Side-chain swaps in a minibinder against a DUF4426 protein

The target was a DUF4426 domain-containing protein from a Chthoniobacterales bacterium.

Target sequence: MKTQMISAGSALLFVATGLAAWLPAPGMADPSASPAPTAAKLVIEPSSSRLAGGTAKLAVNPLSRSGSNYVGDYRIKVIPYFFKNENGRLIIEVSEPKLQQMLEGGVTSFVGEAKANHSDLKHKITARATPAGRKSGALTFTVATDNGPLVFNTSYKIVPQ

Starting minibinder sequence: SKLRNKLVKLFPEAEKKYPGFSRLLEKMIDEEDPDFMKEIRETKKKYKEYVEKGDDEGLIKYLEKVIEKLVKKYSKELEEILN

A model of the two together, with the target as the first chain:
């Protein structure tokens, strides 16, 4: 019997759901945890950090949720040491449990990495979110550098796409 | 470090000699002026070279030359900042 098209008409109507009895249980219904649509972006407000003889200014484009990470572009301007200016890719690891902790008002710590576009330079990131609302709060954002940590006291928002 | 101490003095002295220099730097960086961005890239390359050689005095002299070059090249913009 070439045609196992049992009840093709019926199968077609309920194939998305009705063939569960034929195939292994859809225990593999969703191996990837997609972020909630309401948490698609992490916005970090621009901020500054003082250093000897100057100021480091951080700007981060809205970070997009990708798996358990928030990912996007950053820029650091160092005045007057303009030759230390940097831009690159930022990855912040915020697991689903940590994201839920933040959304529920819990102080949350997480880590990340900043990778400069035009060098092999990478910076370890540590961050601590102190929620002030459901989807916003204070953020201490620390960038490890060869000259010591740059600490940025800023704020965050979690927004939909 | 010794280099950091020299760097900390360099730009305050430049600001005294050329009032508005730090504002000029910020303006040109924010505008992403193509010629200025080229100067930043060249300066970053030279900075790395001097640091790798351990030539702190050469680096400071080079940076002084870069400051003078930028002031000369962008004198109109600097004047606009002050007026």
């Amino acid at each position: 019997m070439k045609t196992q098209m049992i009840s093709a008409g019926s199968a077609l109507l309920f194939v998305a759901t009705g063939l569960a009895a034929w195939l292994p249980a859809p225990g593999m219904a969703d191996p990837s945890a997609s972020p909630a649509p309401t948490a698609a972006k992490l916005v970090i407000e621009p901020s500054s950090s003082r250093l000897a003889g100057g100021t480091a200014k951080l700007a981060v484009n809205p970070l997009s949720r990708s798996g358990s990470n928030y990912v996007g572009d950053y820029r650091i301007k160092v005045i007057p040491y303009f030759f230390k200016n940097e831009n690159g890719r930022l990855i912040i690891e915020v697991s689903e449990p940590k994201l839920q902790q933040m959304l529920e008002g819990g102080v949350t710590s997480f880590v990340g990495e900043a990778k400069a576009n035009h060098s092999d330079l990478k910076h370890k990131i540590t961050a601590r979110a102190t929620p002030a609302g459901r989807k916003s709060g204070a953020l201490t954002f620390t960038v490890a550098t060869d000259n010591g940590p740059l600490v940025f006291n800023t704020s965050y928002k979690i927004v939909p796409q | 470090s010794k280099l950091r101490n020299k760097l900390v003095k360099l730009f305050p002295e430049a600001e005294k000699k050329y009032p508005g220099f730090s504002r000029l730097l910020e303006k040109m960086i924010d505008e992403e002026d193509p010629d200025f961005m080229k100067e930043i890239r060249e300066t970053k390359k030279k900075y790395k070279e001097y640091v790798e050689k351990g030539d702190d005095e050469g680096l400071i002299k080079y940076l002084e030359k870069v400051i003078e070059k930028l002031v000369k090249k962008y004198s109109k913009e600097l004047e606009e900042i002050l007026n």

All the structures and binding effects here were computed, so none should be taken as an experimental result.

The first mutant carried V8->W, in the binder's first helix, where valine had only grazed target Y81. When binding was assessed, it was predicted to bind far less strongly than the starting design, our incumbent. It could not be placed on the target with confidence. Probably the large indole ring needed more room than this edge of the interface offered.

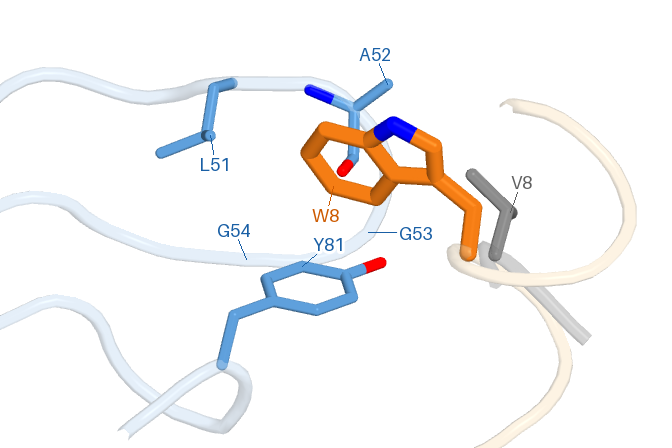
V8->W laid onto the earlier design's pose, with the old side chain gray, the new one orange, and target residues including A52, G53 and Y81 blue. Here and below, any dashes link polar atoms that lie close in one sampled model; the text follows the consensus of the predictions, so the two can differ.

Next came I40->Q, in the third helix, where isoleucine had rested against target F82. The calculation suggested better binding, and this mutant became the incumbent. Glutamine kept the F82 contact and also reached target N85, forming a hydrogen bond, while binder F36 settled against F82. Glutamine plausibly suited this border because its methylenes could lie against a ring while its amide met a polar neighbor.

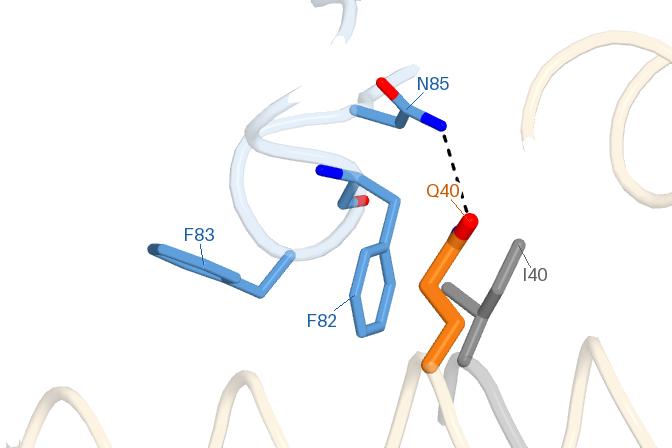
I40->Q beside target F82, F83 and N85.

In the second helix, I29->E replaced an isoleucine that lay against target K77. The swap left the binder about as potent in the model, and it was not kept. Glutamate still touched K77 and made a hydrogen bond to target N85, and binder V66 gained contact with target F82. However, binder Q40 lost its own bond to N85, so one interaction may simply have been traded for another.

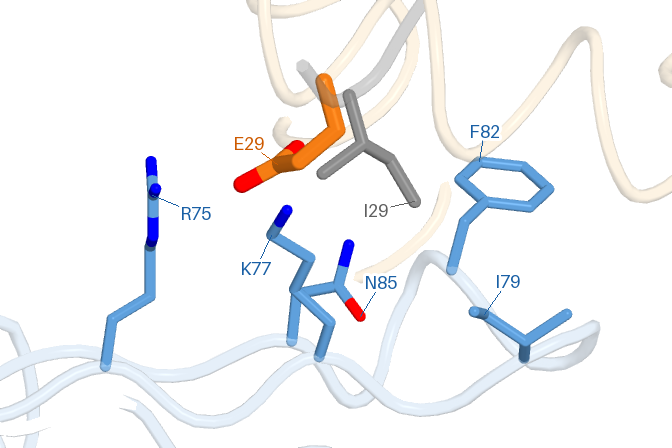
I29->E with target R75, K77, I79, F82 and N85.

The binder was then changed by F11->L, in the first helix, where phenylalanine had nestled against target P80, Y81, F82 and F83. What followed was a severe impairment of predicted binding. No reliable arrangement of the complex emerged. Leucine is hydrophobic too, so this patch seemed to need something more, perhaps the reach and flat face of an aromatic ring.

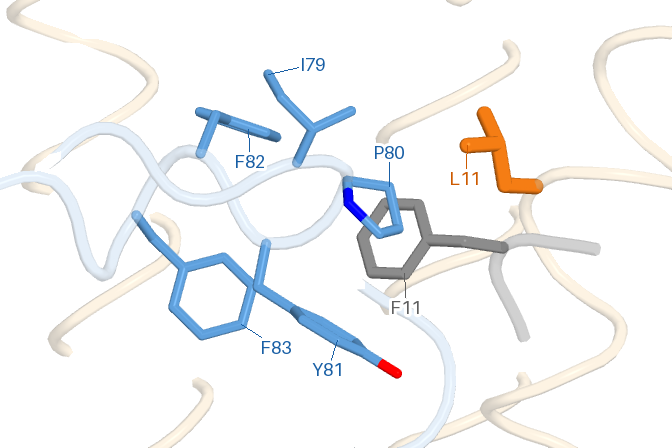
F11->L with the target stretch from I79 to F83.

With Q40->L we returned to the glutamine that touched target F82 and bonded to N85. This mutant was predicted to bind far less strongly than the incumbent. Leucine still met F82, but the N85 interactions vanished, as did the contact between binder F36 and F82. With both leucine and isoleucine trailing glutamine, the polar tip looked like the useful feature.

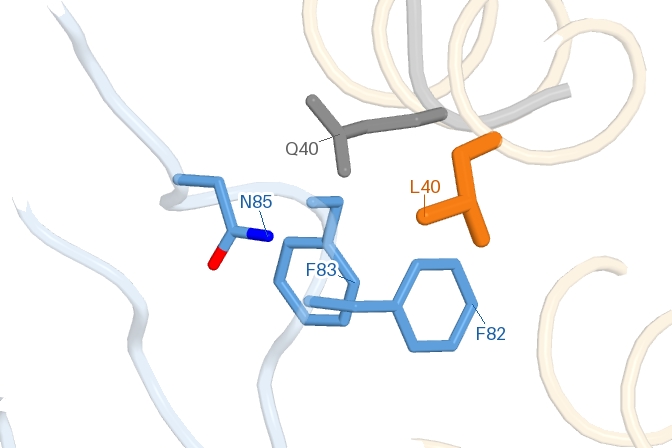
Q40->L beside target F82, F83 and N85.

The swap I29->S put a small hydroxyl side chain in place of the isoleucine against target K77. Modelling pointed to better binding, and serine joined Q40 in a new incumbent. It gave up the K77 contact and bonded to target N85, while binder V66 gained contact with target F82. Glutamate had made those gains too, but this time Q40 kept its hydrogen bond. Serine was probably small enough to share N85.

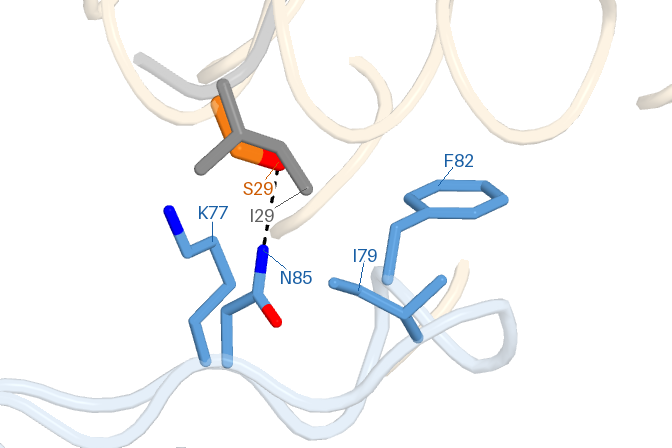
I29->S with target K77, I79, F82 and N85.

At the binder's amino terminus, S1->L replaced a serine with no lasting target contact. Expected potency stayed about level, and the incumbent stood. Leucine found no steady partner either, presumably leaving its hydrophobic surface with nothing to contribute.

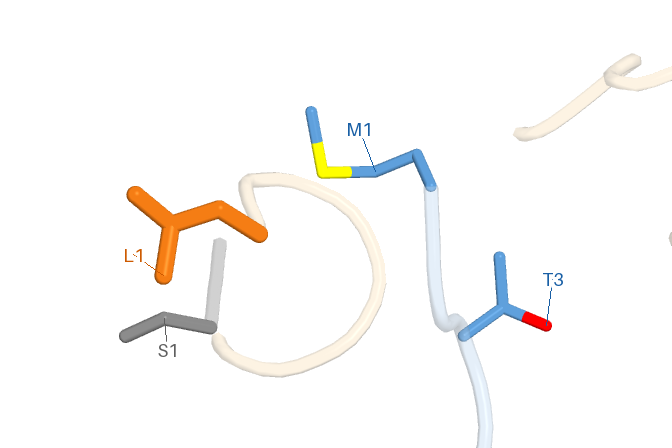
S1->L with target M1 and T3.

Two swaps then arrived together, F11->T and Q40->D. The phenylalanine had touched target P80, Y81 and F83, while the glutamine had touched F82 and bonded to N85. The consequence was a steep fall in computed binding, and the model could not settle on a bound position. Threonine removed the ring, and aspartate shortened the side chain and added a charge. Both positions had already proved sensitive, but the blame could not be divided.

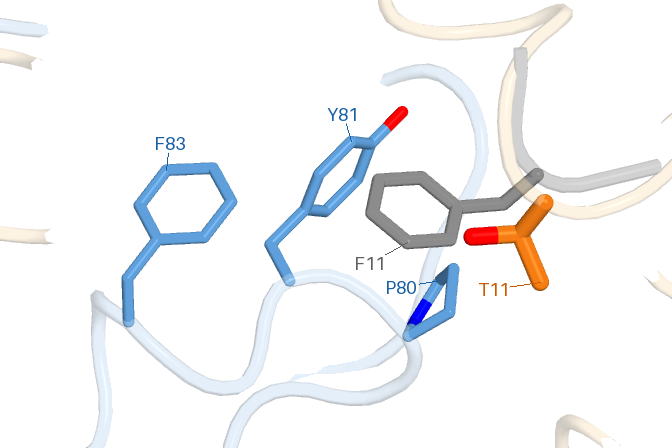
F11->T laid onto the earlier design's pose, with target P80, Y81 and F83.

In the third helix, T43->K replaced a threonine tucked against target F82 and F83. On assessment, the mutant was predicted to bind much more weakly than the incumbent. There was no trustworthy complex to inspect, but a long, charged lysine would likely have been hard to fit and costly to bury beside those rings.

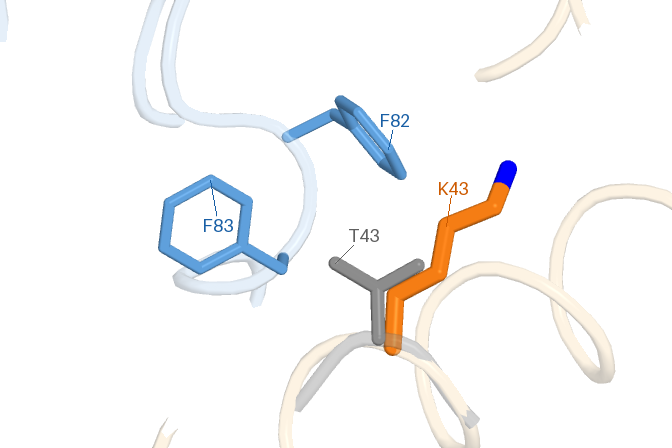
T43->K laid onto the earlier design's pose, with target F82 and F83.

On the same helix, E39->L changed a glutamate that only brushed target F82. The prediction suggested essentially unchanged binding, so the swap was set aside. Leucine merely brushed F82 as well. The position apparently lay too far out for added hydrophobicity to help.

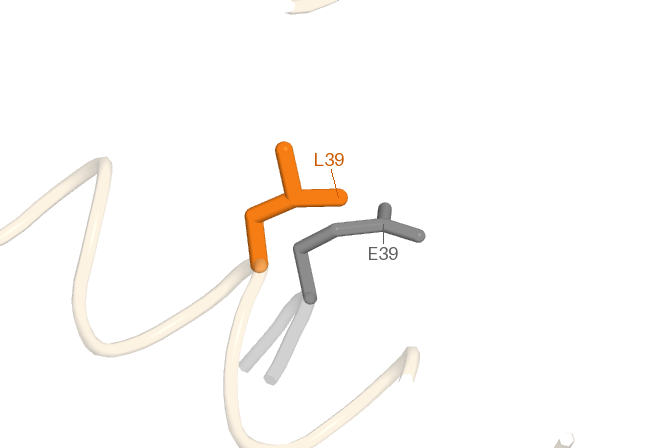
E39->L, with no target residue near enough to draw.

In the fourth helix, L70->M replaced a leucine in contact with target F82. The binder came out about equally potent in the model, and leucine stayed. Methionine made the same contact, suggesting that this side of the pocket accepted either of these similarly sized nonpolar side chains.

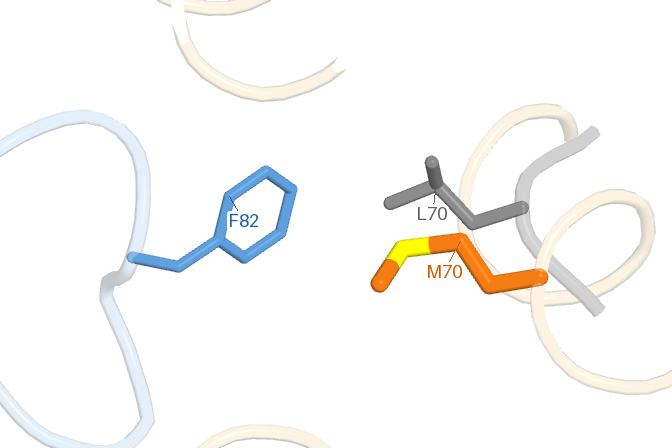
L70->M beside target F82.

The binder next received S1->K and F36->Q. The terminal serine had no regular partner, whereas the phenylalanine, in the third helix, had leaned on target F82. Predicted binding was impaired. Neither new residue held on to the target. Binder Q40 lost its grip on target N85, and binder K44 lost its hydrogen bond to the backbone of target F83. New contacts from binder F11, R41 and K44 to target F82, H118 and K84, respectively, did not compensate. Losing the ring at 36 seemed the likelier cause, though that swap was never tested alone.

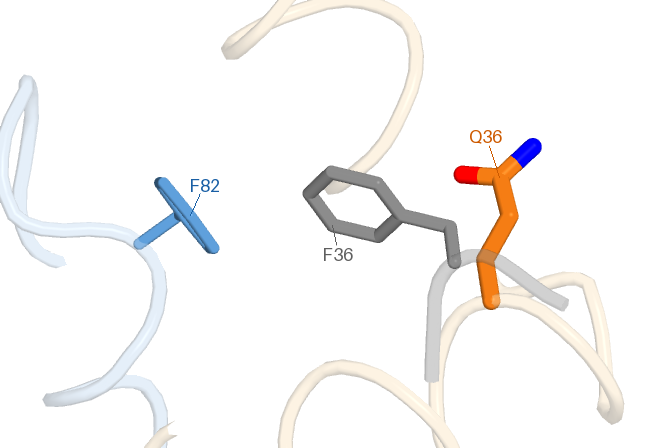
F36->Q beside target F82.

With Y47->P, the third helix exchanged a tyrosine that lay against target F83 for proline. This mutant was computed to bind far less strongly than the incumbent. Proline made no sustained contact, and binder V8 also parted from target A52. Besides lacking an aromatic ring, proline cannot donate a helix's backbone hydrogen bond, so both lost packing and a distorted helix may have contributed.

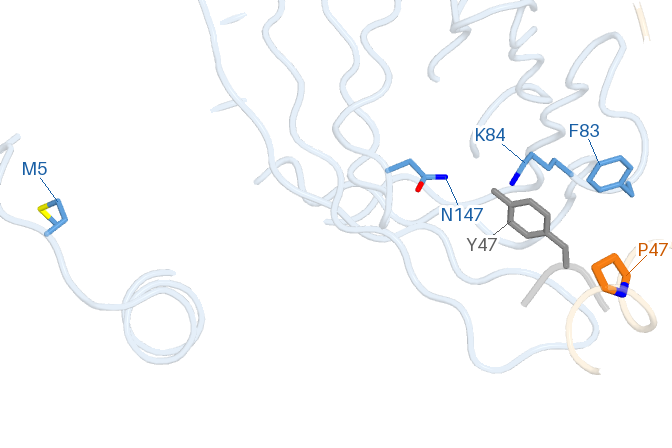
Y47->P with target M5, F83, K84 and N147.

Back at the terminus, S1->W replaced the serine that had no stable hold on the target. The calculation indicated much the same binding, and the incumbent remained. Tryptophan found no lasting contact, although binder L7 now rested on target Y81. As with leucine, the chain's end seemed to matter little.

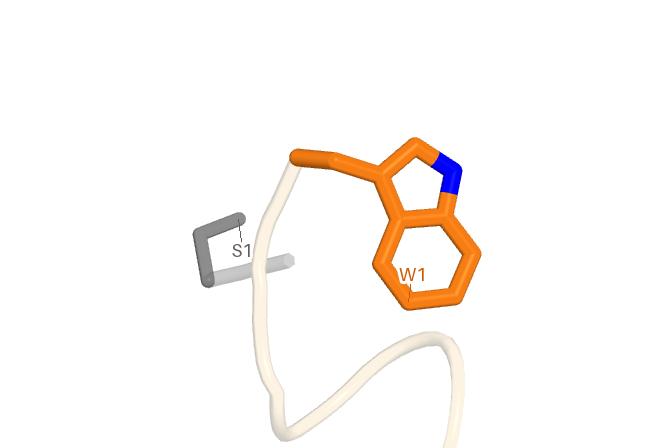
S1->W, with the old binder laid onto the new pose and no target residue near enough to draw.

Another mutant combined P12->G in the first helix with S22->N in the second. The proline had made no persistent target contact, and the serine had just skimmed target I79 and P80. Together the swaps rendered the binder more potent in the prediction, and both entered the incumbent. Asparagine sat against I79, while glycine stayed unengaged. The longer side chain may have filled a gap, or removing proline may have eased the first helix; neither swap was isolated.

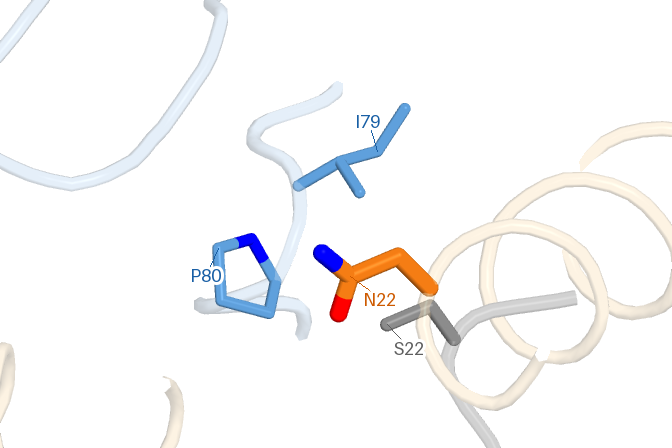
S22->N beside target I79 and P80.

The binder was also changed by L7->A, in the first helix, together with L63->M, in the fourth. L7 had lightly touched target Y81 and F83, and L63 had pressed against F83. A large loss of predicted binding followed. Alanine made no steady contact, while methionine still met F83. Binder R4 let go of target A52, binder V8 moved from target A52 and G53 to Y81 and F83, and binder F11 picked up target F82. This suggested that the first helix had shifted unfavorably, though either swap could have been responsible.

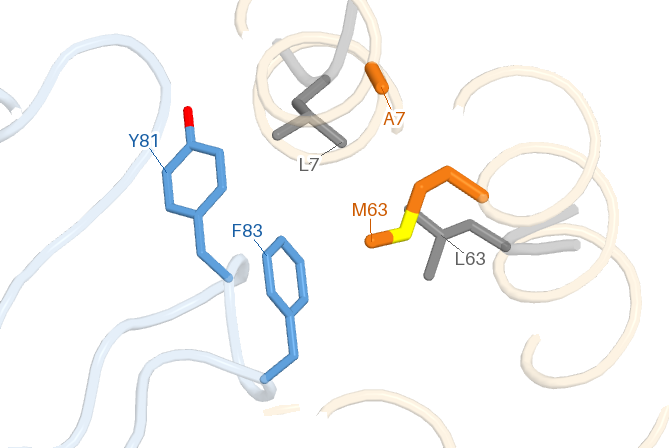
L63->M and L7->A with target Y81 and F83.

The best design overall therefore carried P12->G, S22->N, I29->S and I40->Q. It was predicted to bind far better than the starting design, and its interface was modelled with confidence.

Final sequence: SKLRNKLVKLFGEAEKKYPGFNRLLEKMSDEEDPDFMKEQRETKKKYKEYVEKGDDEGLIKYLEKVIEKLVKKYSKELEEILN

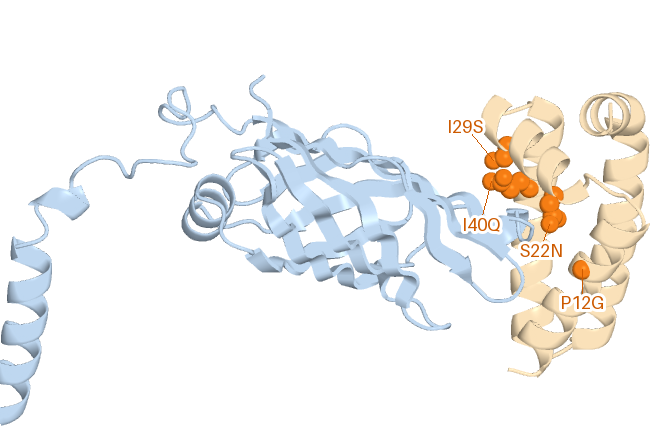
The whole final complex, with the target pale blue, the binder pale orange, and side chains that differ from the start as orange spheres.

So what did this target want? The predictions favored a snug, largely nonpolar cradle for its F82 and F83. Binder L25, F36, V66 and L70 surrounded F82, binder F11, Y47 and L63 met F83, and compact T43 touched both. An aromatic ring was favored at 11 and, on less direct evidence, at 36 and 47, while 70 accepted leucine or methionine.

Around that core, the predictions favored neutral polar side chains near target N85: glutamine at binder position 40 and serine at 29, although the serine's hydrogen bond was not among the final contacts. Asparagine at 22, against target I79, was favored in company with glycine at 12. Binder R4 and V8 rested on target A52, binder K44 bonded to the target backbone, and binder E26, D30 and E32 formed salt bridges with target K57, K77 and R75, respectively, though no swap tested those bridges.

The predictions argued against great bulk at 8, a long charged chain at 43, a purely hydrophobic residue at 40, proline at 47, and alanine at 7 paired with methionine at 63. Extra hydrophobic surface at 1 or 39, away from the core, brought no predicted benefit.